User: The target is an acylphosphatase from a Spirochaetota bacterium, and the binder is a designed 85-residue miniprotein.
Target sequence: MPGVRKHLIIRGRVQGVFYRVSFQERAFALDVTGWVKNNYEGSVEAVIEGSEGSIDKLIKWCYHGPRGASVTDVEVKSEEHTGSFNTLSIKHGGW
Starting binder sequence: ESIFDIFDEDDVENLASIDSIEIFRAVARSLARYLRRKGRYDLALAVLEALDEASSSRSSRLSRRERRNLVRRLRRIIEEVRRSQ

Folding the sequences together gives this model.
């Protein structure tokens, strides 16, 4: 069965709290691939692929995040699965 | 790649505030993974040994003494890497 792909925007006090490294560790444990990055405006953005169950578990965690985070919103958009990722990478914000 | 591709400046400044073994584990494993990619197997091992020492506690939280010791060790390693870049 093909997996699922989700595009996430995570808002709140989510930068400076080790959200990206915690996200990555959780994704590795769930065999979820993709990327996660800090956006300039303060959100954390991710694109993730994996089994439906693993993706659901990771998104559920995203609503809480690591200790110290204060998540106010998780925007989730479904996308067409591509299978293009080999790992879960932390991306630089691009500046 | 630089260590700042994994940790931005806010993350490095906030190492002292880590009081969760889960967060410390994530930071330590991410740093060790980076150090292995840079060929610094000695430092990667040192990071993982610090994690093992912290994980001997049954608590999900670090004691104040444990936190202080572990943060000091991680900071020293991060600063050594930054100076070598």
């Amino acid at each position: 069965m093909p997996g699922v792909r989700k595009h996430l925007i995570i808002r709140g006090r989510v930068q400076g709290v080790f959200y990206r490294v915690s996200f990555q560790e959780r994704a590795f444990a769930l065999d979820v691939t993709g990327w996660v990055k800090n956006n300039y405006e303060g959100s954390v953005e991710a694109v993730i692929e994996g089994s439906e169950g693993s993706i659901d578990k990771l998104i559920k965690w995203c609503y809480h995040g690591p200790r110290g985070a204060s998540v106010t919103d998780v925007e989730v958009k479904s996308e067409e699965h591509t299978g293009s990722f080999n790992t879960l990478s932390i991306k630089h914000g691009g500046w | 790649e630089s260590i700042f591709d994994i940790f931005d400046e806010d993350d490095v400044e906030n190492l002292a505030s880590i009081d969760s073994i889960e967060i410390f584990r994530a930071v330590a494993r991410s740093l060790a993974r980076y150090l292995r990619r840079k060929g610094r197997y000695d430092l990667a091992l040192a990071v993982l040994e610090a994690l093992d020492e912290a994980s001997s506690s049954r608590s999900s939280r670090l004691s104040r003494r444990e936190r202080r010791n572990l943060v000091r060790r991680l900071r020293r390693i991060i600063e050594e890497v930054r100076r070598s870049q």
Where on the target does the binder sit, and how are the mutations judged?

Model: It sits over the target's G16-V17-F18 loop and the helix that follows, from Y19 to F28, with N38, P66, R67, I90 and H92 at the edges. In the starting model, binder residues D11, N14, L15, I18, I23 and V27 all touch the target's F18. Around that greasy centre are charged pairs: binder D8 and D11 with target R20, binder D19 with target R67, and binder R29 and R33 with target E25. The structures and the effects on binding are all computed, read from a structure prediction model's scoring of the interface, and none is measured. Each step mutates the current lead, and a mutation is carried forward only if the predicted binding improves.

User: Start with S56R, in the binder's helix 3. Can the S56R variant out-bind the starting design?

Model: Yes, it is predicted to bind better, so S56R becomes the current lead. Position 56 has no steady contact with the target, either as serine or as arginine. The changes appear elsewhere: binder E22 now forms a salt bridge with target R26, and binder R61 rests against target R67. Those contacts may contribute, but nothing in the model shows how residue 56 would bring them about, so the gain is not really explained.

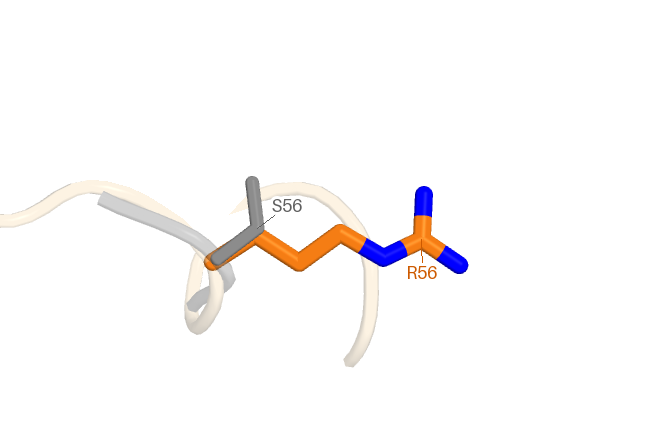
Close-up of S56R, with the old side chain in gray and the new one in orange; target residues are blue in these views, but none is close enough here to be drawn. Here and below, any dashes link polar atoms that lie close in one sampled model; the text counts only contacts that most of the models share.

User: Next is I18E, in the loop between the binder's first two helices. Will the target be bound less tightly after I18E?

Model: Yes, far less tightly, according to the prediction. I18 lies against the target's F18, while E18 makes only slight contact with it. Nearby, binder I23 also loses its contact with target R67. The likely reason is polarity: a charged glutamate is a poor partner for an aromatic ring that isoleucine can cover. Binder F7 now touches target V21, but that does not rescue the design. S56R alone remains the lead.

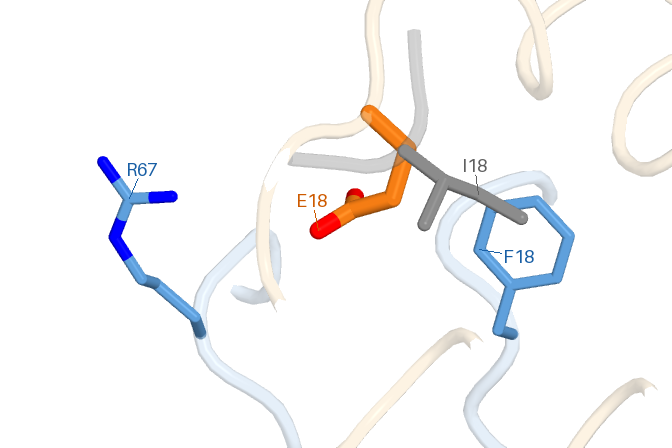
Close-up of I18E, with the target's F18 and R67.

User: True or false: compared with the current lead, N14W, in helix 1, changes binding to the target very little.

Model: False; binding is predicted to deteriorate badly. The side chain of N14 hydrogen-bonds to the backbone of target G16 and also touches F18. W14 reaches more of the target, namely V17, F18, R67 and G68, but it loses that hydrogen bond. Binder F7 gains contacts with F18 and V21, and D8 gains a hydrogen bond to N38, while R61 lets go of R67. More contact does not mean a better score here, and the lost hydrogen bond is a plausible reason. The mutation is dropped.

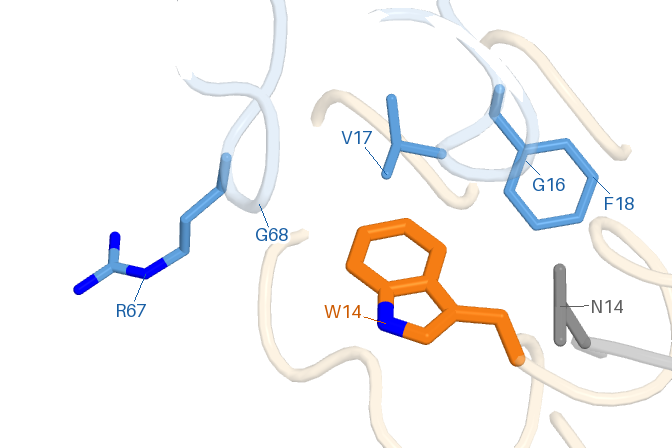
Close-up of N14W, with the target's G16, V17, F18, R67 and G68.

User: Now R29A, in helix 2. Can it out-bind the current lead?

Model: No, it falls short; predicted binding is worse. R29 forms a salt bridge with target E25 and lies against it. A29 has no charge and little reach, so only a faint contact with E25 is left. Losing the attraction between opposite charges probably accounts for the drop. Arginine stays at 29.

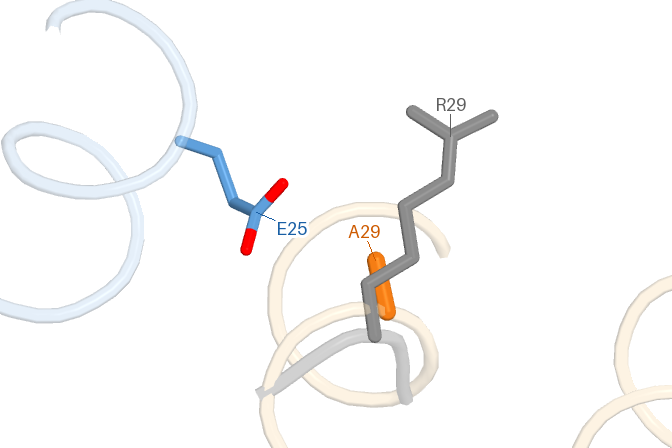
Close-up of R29A, with the target's E25.

User: Back to position 14, this time with N14V. Will the target be bound less tightly?

Model: Yes, much less tightly, by the model's estimate. V14 still touches target F18, but valine's side chain cannot hydrogen-bond, so the link to the backbone of G16 is gone. Binder D11 also loses its contact with F18, and R61 its contact with R67, while F7 gains one with F18. As with tryptophan, a contact with F18 is kept and the hydrogen bond is not, which suggests that the polar link matters in this lead. N14 is retained.

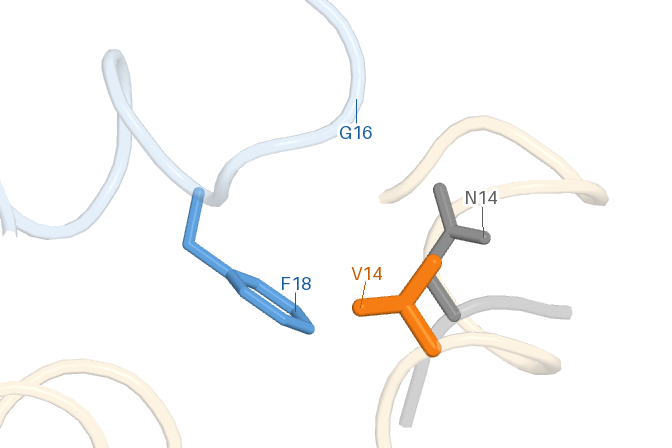
Close-up of N14V, with the target's G16 and F18.

User: True or false: compared with the current lead, V27I, in helix 2, changes binding very little.

Model: False; binding is predicted to deteriorate, and by a large margin. Both V27 and I27 lie against target F18, so the direct contact survives. What goes missing is the contact between binder S30 and target V21, while D8 gains a hydrogen bond to N38. Isoleucine is slightly bulkier than valine, and perhaps there is no room for the extra size, but the contacts alone do not settle it. Valine stays.

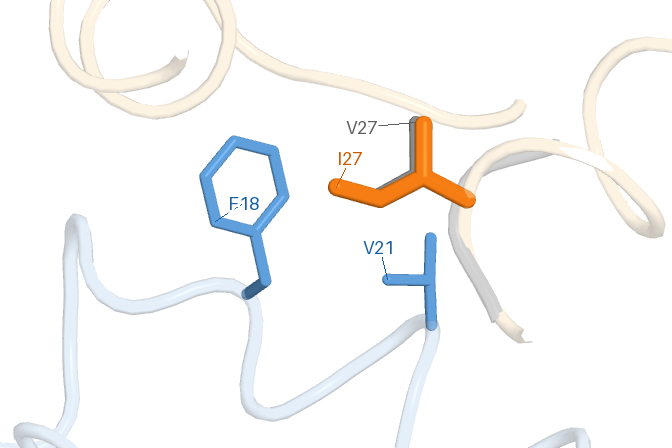
Close-up of V27I, with the target's F18 and V21.

User: What about R83K, in helix 4? Can it out-bind the current lead?

Model: No, it ties; predicted binding is about the same. Neither R83 nor K83 has a steady contact with the target, and the positive charge is kept. A like-for-like swap away from the interface would be expected to do little. With no gain to carry forward, the lead is unchanged.

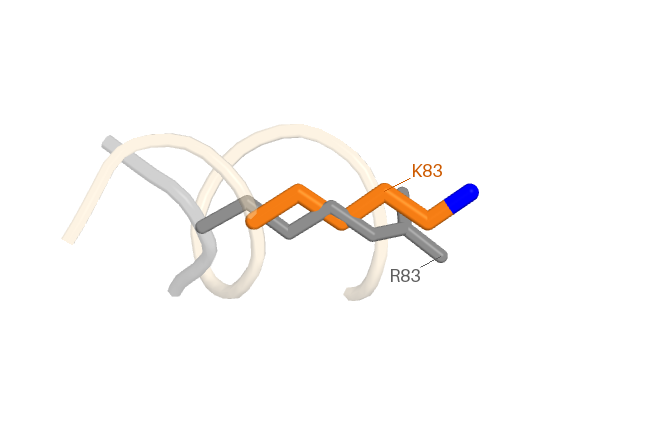
Close-up of R83K, where no target residue is close enough to be drawn.

User: The next step makes two mutations together, S20E+R29N: one in the loop before helix 2, one within that helix. Will the target be bound less tightly?

Model: Yes, less tightly, in the model's prediction. S20 already touches target R67, and E20 adds a salt bridge to it. At the other site, N29 still touches target E25 but has no charge with which to keep R29's salt bridge. Binder D5 gains a contact with H92, and R61 loses the one with R67. The total is worse, and the pair cannot be split from this step alone. Still, R29A also removed the bridge to E25 and also scored worse, so the loss at 29 is a reasonable suspect. Neither mutation is kept.

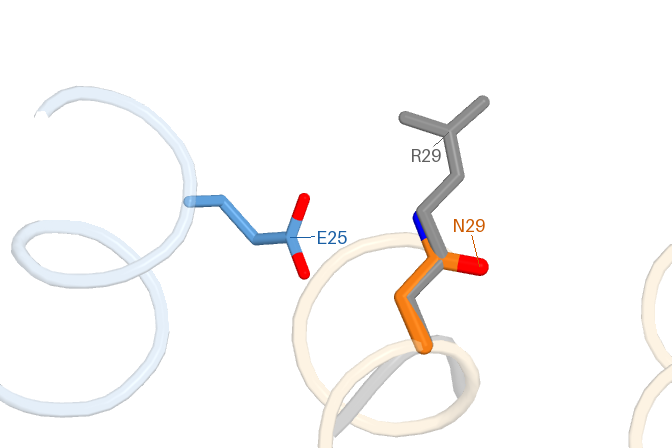
Close-up of the R29N part of S20E+R29N, with the target's E25.

User: True or false: compared with the current lead, R33M, further along helix 2, changes binding very little.

Model: False; predicted binding deteriorates. R33 does three things: it hydrogen-bonds to target Q24, forms a salt bridge with E25 and lies against F28. M33 keeps only the contact with F28. Methionine is about as long as the position needs but is uncharged, so the lost polar contacts are the likely cost. R33 stays.

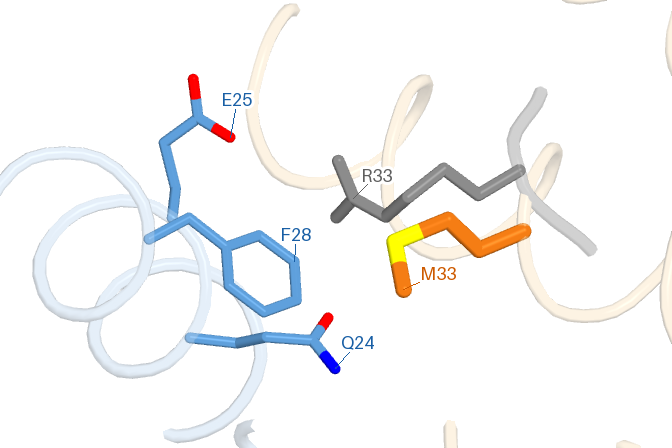
Close-up of R33M, with the target's Q24, E25 and F28.

User: Now D5P+F7Y, both in the loop ahead of helix 1. Can this pair out-bind the current lead?

Model: No, it falls short, with worse predicted binding. Position 5 hardly changes: aspartate and proline alike make only slight contact with target I90 and H92. F7 grazes V21 in the lead, whereas Y7 has no steady contact at all, and binder S30 loses its hold on V21 too. Tyrosine's added hydroxyl may suit a greasy neighbour less well, but the two mutations came together, so the blame cannot be assigned. Both are dropped.

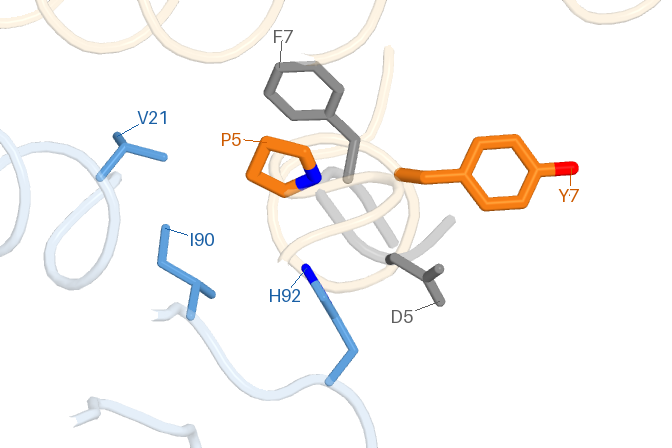
Close-up of D5P+F7Y, with the old binder laid onto the new pose and the target's V21, I90 and H92.

User: Next, D8Y, in the same loop. Will the target be bound less tightly?

Model: Yes, less tightly, as predicted. D8 forms a salt bridge with target R20. Y8 lies against both R20 and N38, so it touches more residues, but it has no negative charge to offer the arginine. That missing charge is the simplest explanation. Aspartate remains at 8.

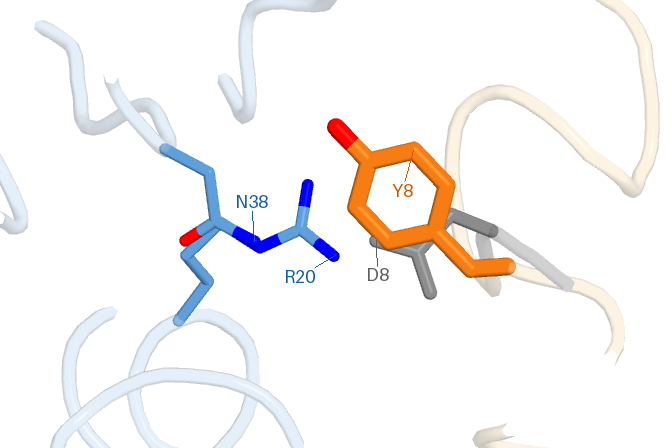
Close-up of D8Y, with the target's R20 and N38.

User: True or false: compared with the current lead, S30E, in helix 2, changes binding very little.

Model: False; binding is predicted to deteriorate severely. S30 is a small residue resting against target V21. E30 makes only slight contact with V21 and Q24. Elsewhere, N14 loses its contact with F18 and R29 its contact with E25, and new contacts from F7 to V21 and from D8 to N38 do not make up for it. A larger, charged side chain seems a poor match for the small, greasy valine. S30 is kept.

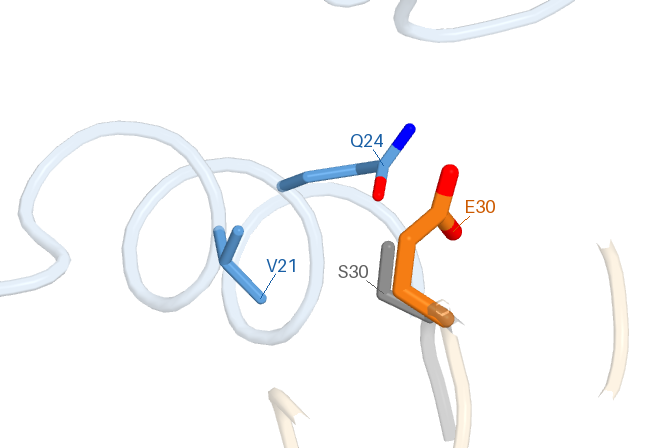
Close-up of S30E, with the target's V21 and Q24.

User: Position 33 again, now R33V. Can it out-bind the current lead?

Model: No, it falls far short in the prediction. V33 has no steady contact with the target, so the hydrogen bond to Q24, the salt bridge with E25 and the contact with F28 all go. Binder S20 also comes away from R67, though F7 gains V21 and D8 gains N38. Valine is both short and uncharged. Methionine, which still reached F28, was predicted to lose less, which suggests that length and charge both count here.

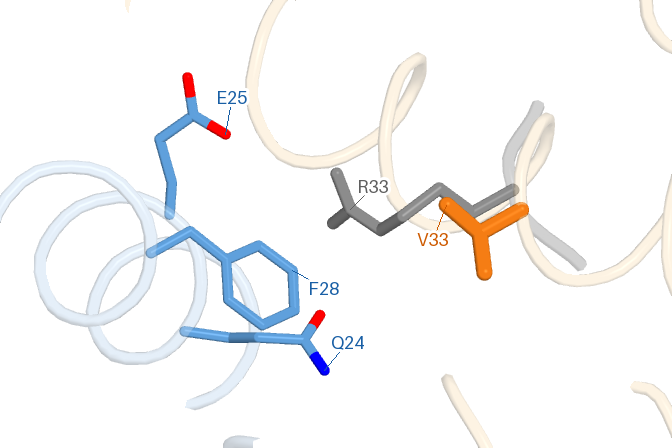
Close-up of R33V, with the target's Q24, E25 and F28.

User: One more at position 14: N14T. Threonine is polar, at least. Will the target be bound less tightly?

Model: Yes, far less tightly, by the prediction. Threonine could hydrogen-bond in principle, but T14 makes only slight contact with G16 and F18, and the bond to the G16 backbone is not formed. Binder A26 also loses its contact with V21. Tryptophan, valine and threonine all lose that same hydrogen bond, and all score far worse, so it is the common thread at this position. Asparagine stays.

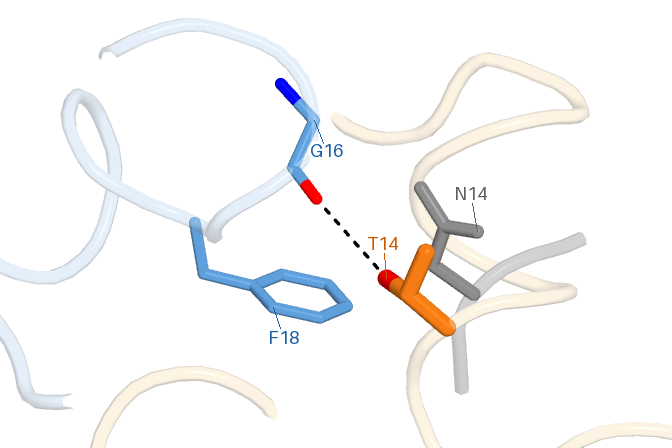
Close-up of N14T, with the target's G16 and F18.

User: True or false: compared with the current lead, A26E, in the middle of helix 2, changes binding very little.

Model: False; binding is predicted to deteriorate drastically. A26 is a small residue set against target V21 and E25. With E26, the model no longer settles on a placement it trusts, so the new contacts cannot be read. A plausible reason is that glutamate is larger than alanine and puts a negative charge near the target's own E25. The mutation is rejected.

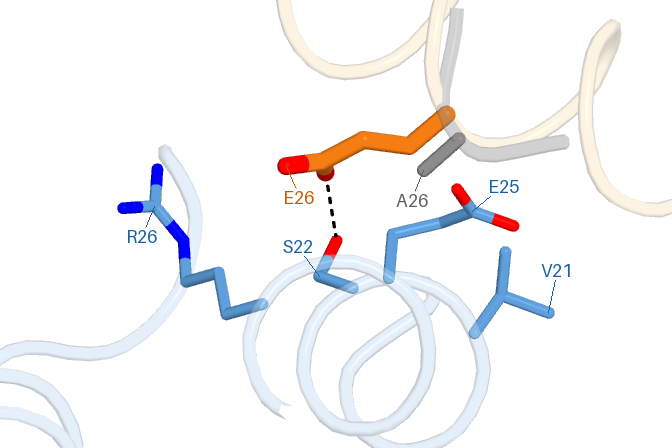
Close-up of A26E, with the target's V21, S22, E25 and R26.

User: Now D11E, in helix 1. The charge is the same and the side chain slightly longer. Can it out-bind the current lead?

Model: Yes, by a wide margin in the prediction, so the lead now carries S56R+D11E. D11 touches target F18 and forms a salt bridge with R20. E11 keeps both, touches G16 as well, and its side chain hydrogen-bonds to the backbone of F18. Around it, binder F7 gains a contact with V21, and D8 a hydrogen bond to the backbone of G16. Glutamate's extra length probably lets it hold the arginine and the loop together.

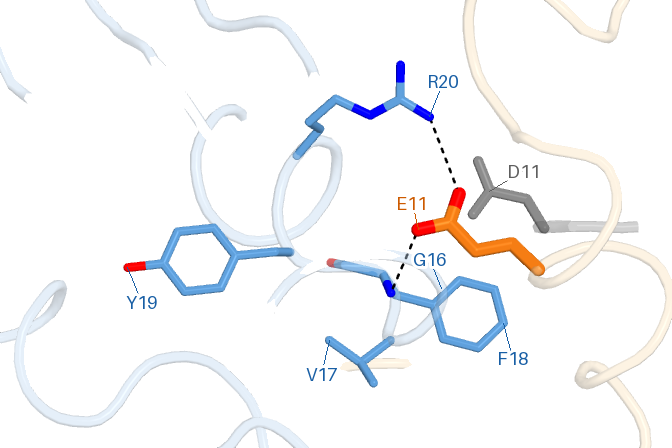
Close-up of D11E, with the target's G16, V17, F18, Y19 and R20.

User: The next step is E11D+R25K, the second mutation being in helix 2. Will the target be bound less tightly?

Model: Yes, much less tightly, the model predicts. D11 keeps F18 and the salt bridge with R20 but loses G16 and the hydrogen bond to the F18 backbone. The contacts of F7 with V21 and of D8 with the G16 backbone disappear as well. R25 only grazes target E25, and K25 has no steady contact. The shorter acid undoes what D11E had gained, so it probably explains much of the drop, but R25K is never tried alone and its share is unknown. E11 and R25 stay.

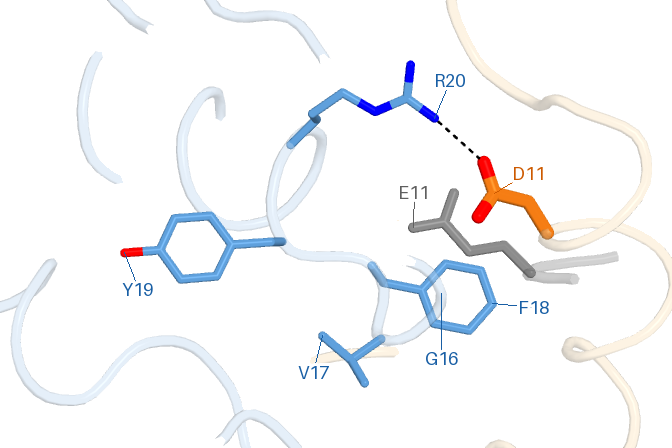
Close-up of the E11D part of E11D+R25K, with the target's G16, V17, F18, Y19 and R20.

User: True or false: compared with the current lead, I23V+S30A, both in helix 2, changes binding very little.

Model: False; binding is predicted to improve, and both mutations are carried forward. The contacts do not make this obvious. I23 touches F18, P66 and R67, while V23 touches only F18. A30 rests against V21 just as S30 did, and binder A26 gains a contact with S22. N14, meanwhile, loses both its hydrogen bond to G16 and its contact with F18. Swapping serine for the less polar alanine suits a valine neighbour, but neither mutation is tested alone, so the credit stays shared.

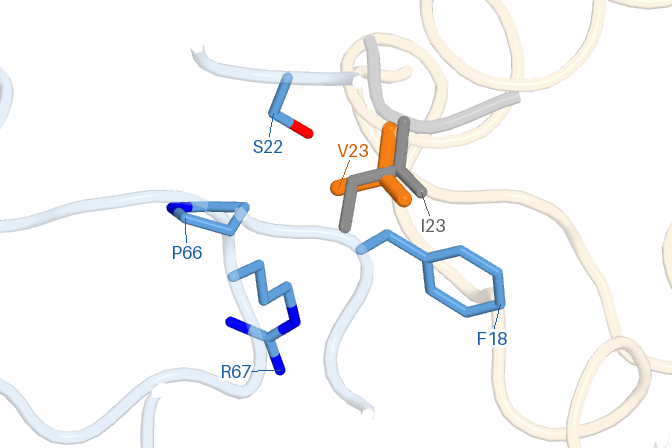
Close-up of the I23V part of I23V+S30A, with the target's F18, S22, P66 and R67.

User: Which design is the overall best, then?

Model: It is this last lead, which carries S56R+D11E+I23V+S30A and is predicted to bind far better than the starting design.
Final binder sequence: ESIFDIFDEDEVENLASIDSIEVFRAVARALARYLRRKGRYDLALAVLEALDEASRSRSSRLSRRERRNLVRRLRRIIEEVRRSQ

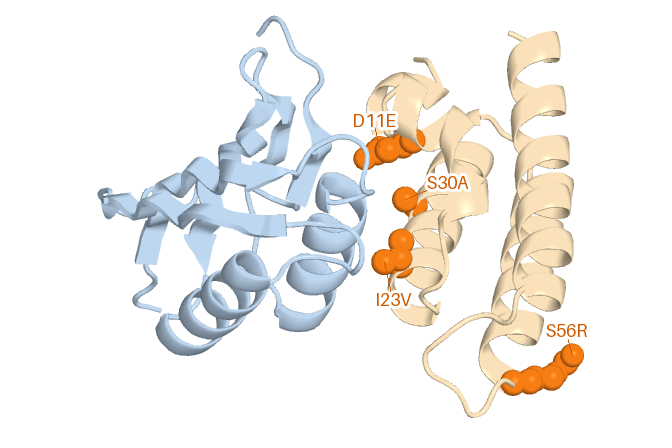
The whole final complex, with the target in pale blue, the binder in pale orange, and the side chains that differ from the start as orange spheres.

User: So what does this target want from a binder?

Model: The predictions favor a greasy cover over the target's F18, ringed by well-matched charges. In the final model, F7, L15, I18, V23 and V27 all touch F18. Position 18 needs a greasy side chain, since glutamate there scores far worse. Position 27 favors valine over even the slightly larger isoleucine.

Position 11 wants an acid, and glutamate rather than aspartate, to pair with R20 and hydrogen-bond to the F18 backbone. Position 8 also favors aspartate over tyrosine; in the final model it hydrogen-bonds to N38 and the G16 backbone. Facing the target's helix, position 29 wants arginine for E25, and position 33 wants arginine, which is long enough for F28 and polar enough for Q24.

Positions 26 and 30, beside V21, call for small residues, and glutamate at either is strongly disfavored. Alanine at 30 looks good, though it was only tried together with I23V.

Position 14 calls for caution. Replacing asparagine was costly in the earlier lead, yet its contacts are absent from the final model, so its value there is uncertain. The benefit of S56R also lacks a contact-based explanation.

What to avoid is acid against F18 or V21, the loss of arginines that face E25, and bulk added only to touch more of the target: N14W and D8Y both gained neighbours and were still predicted to bind worse.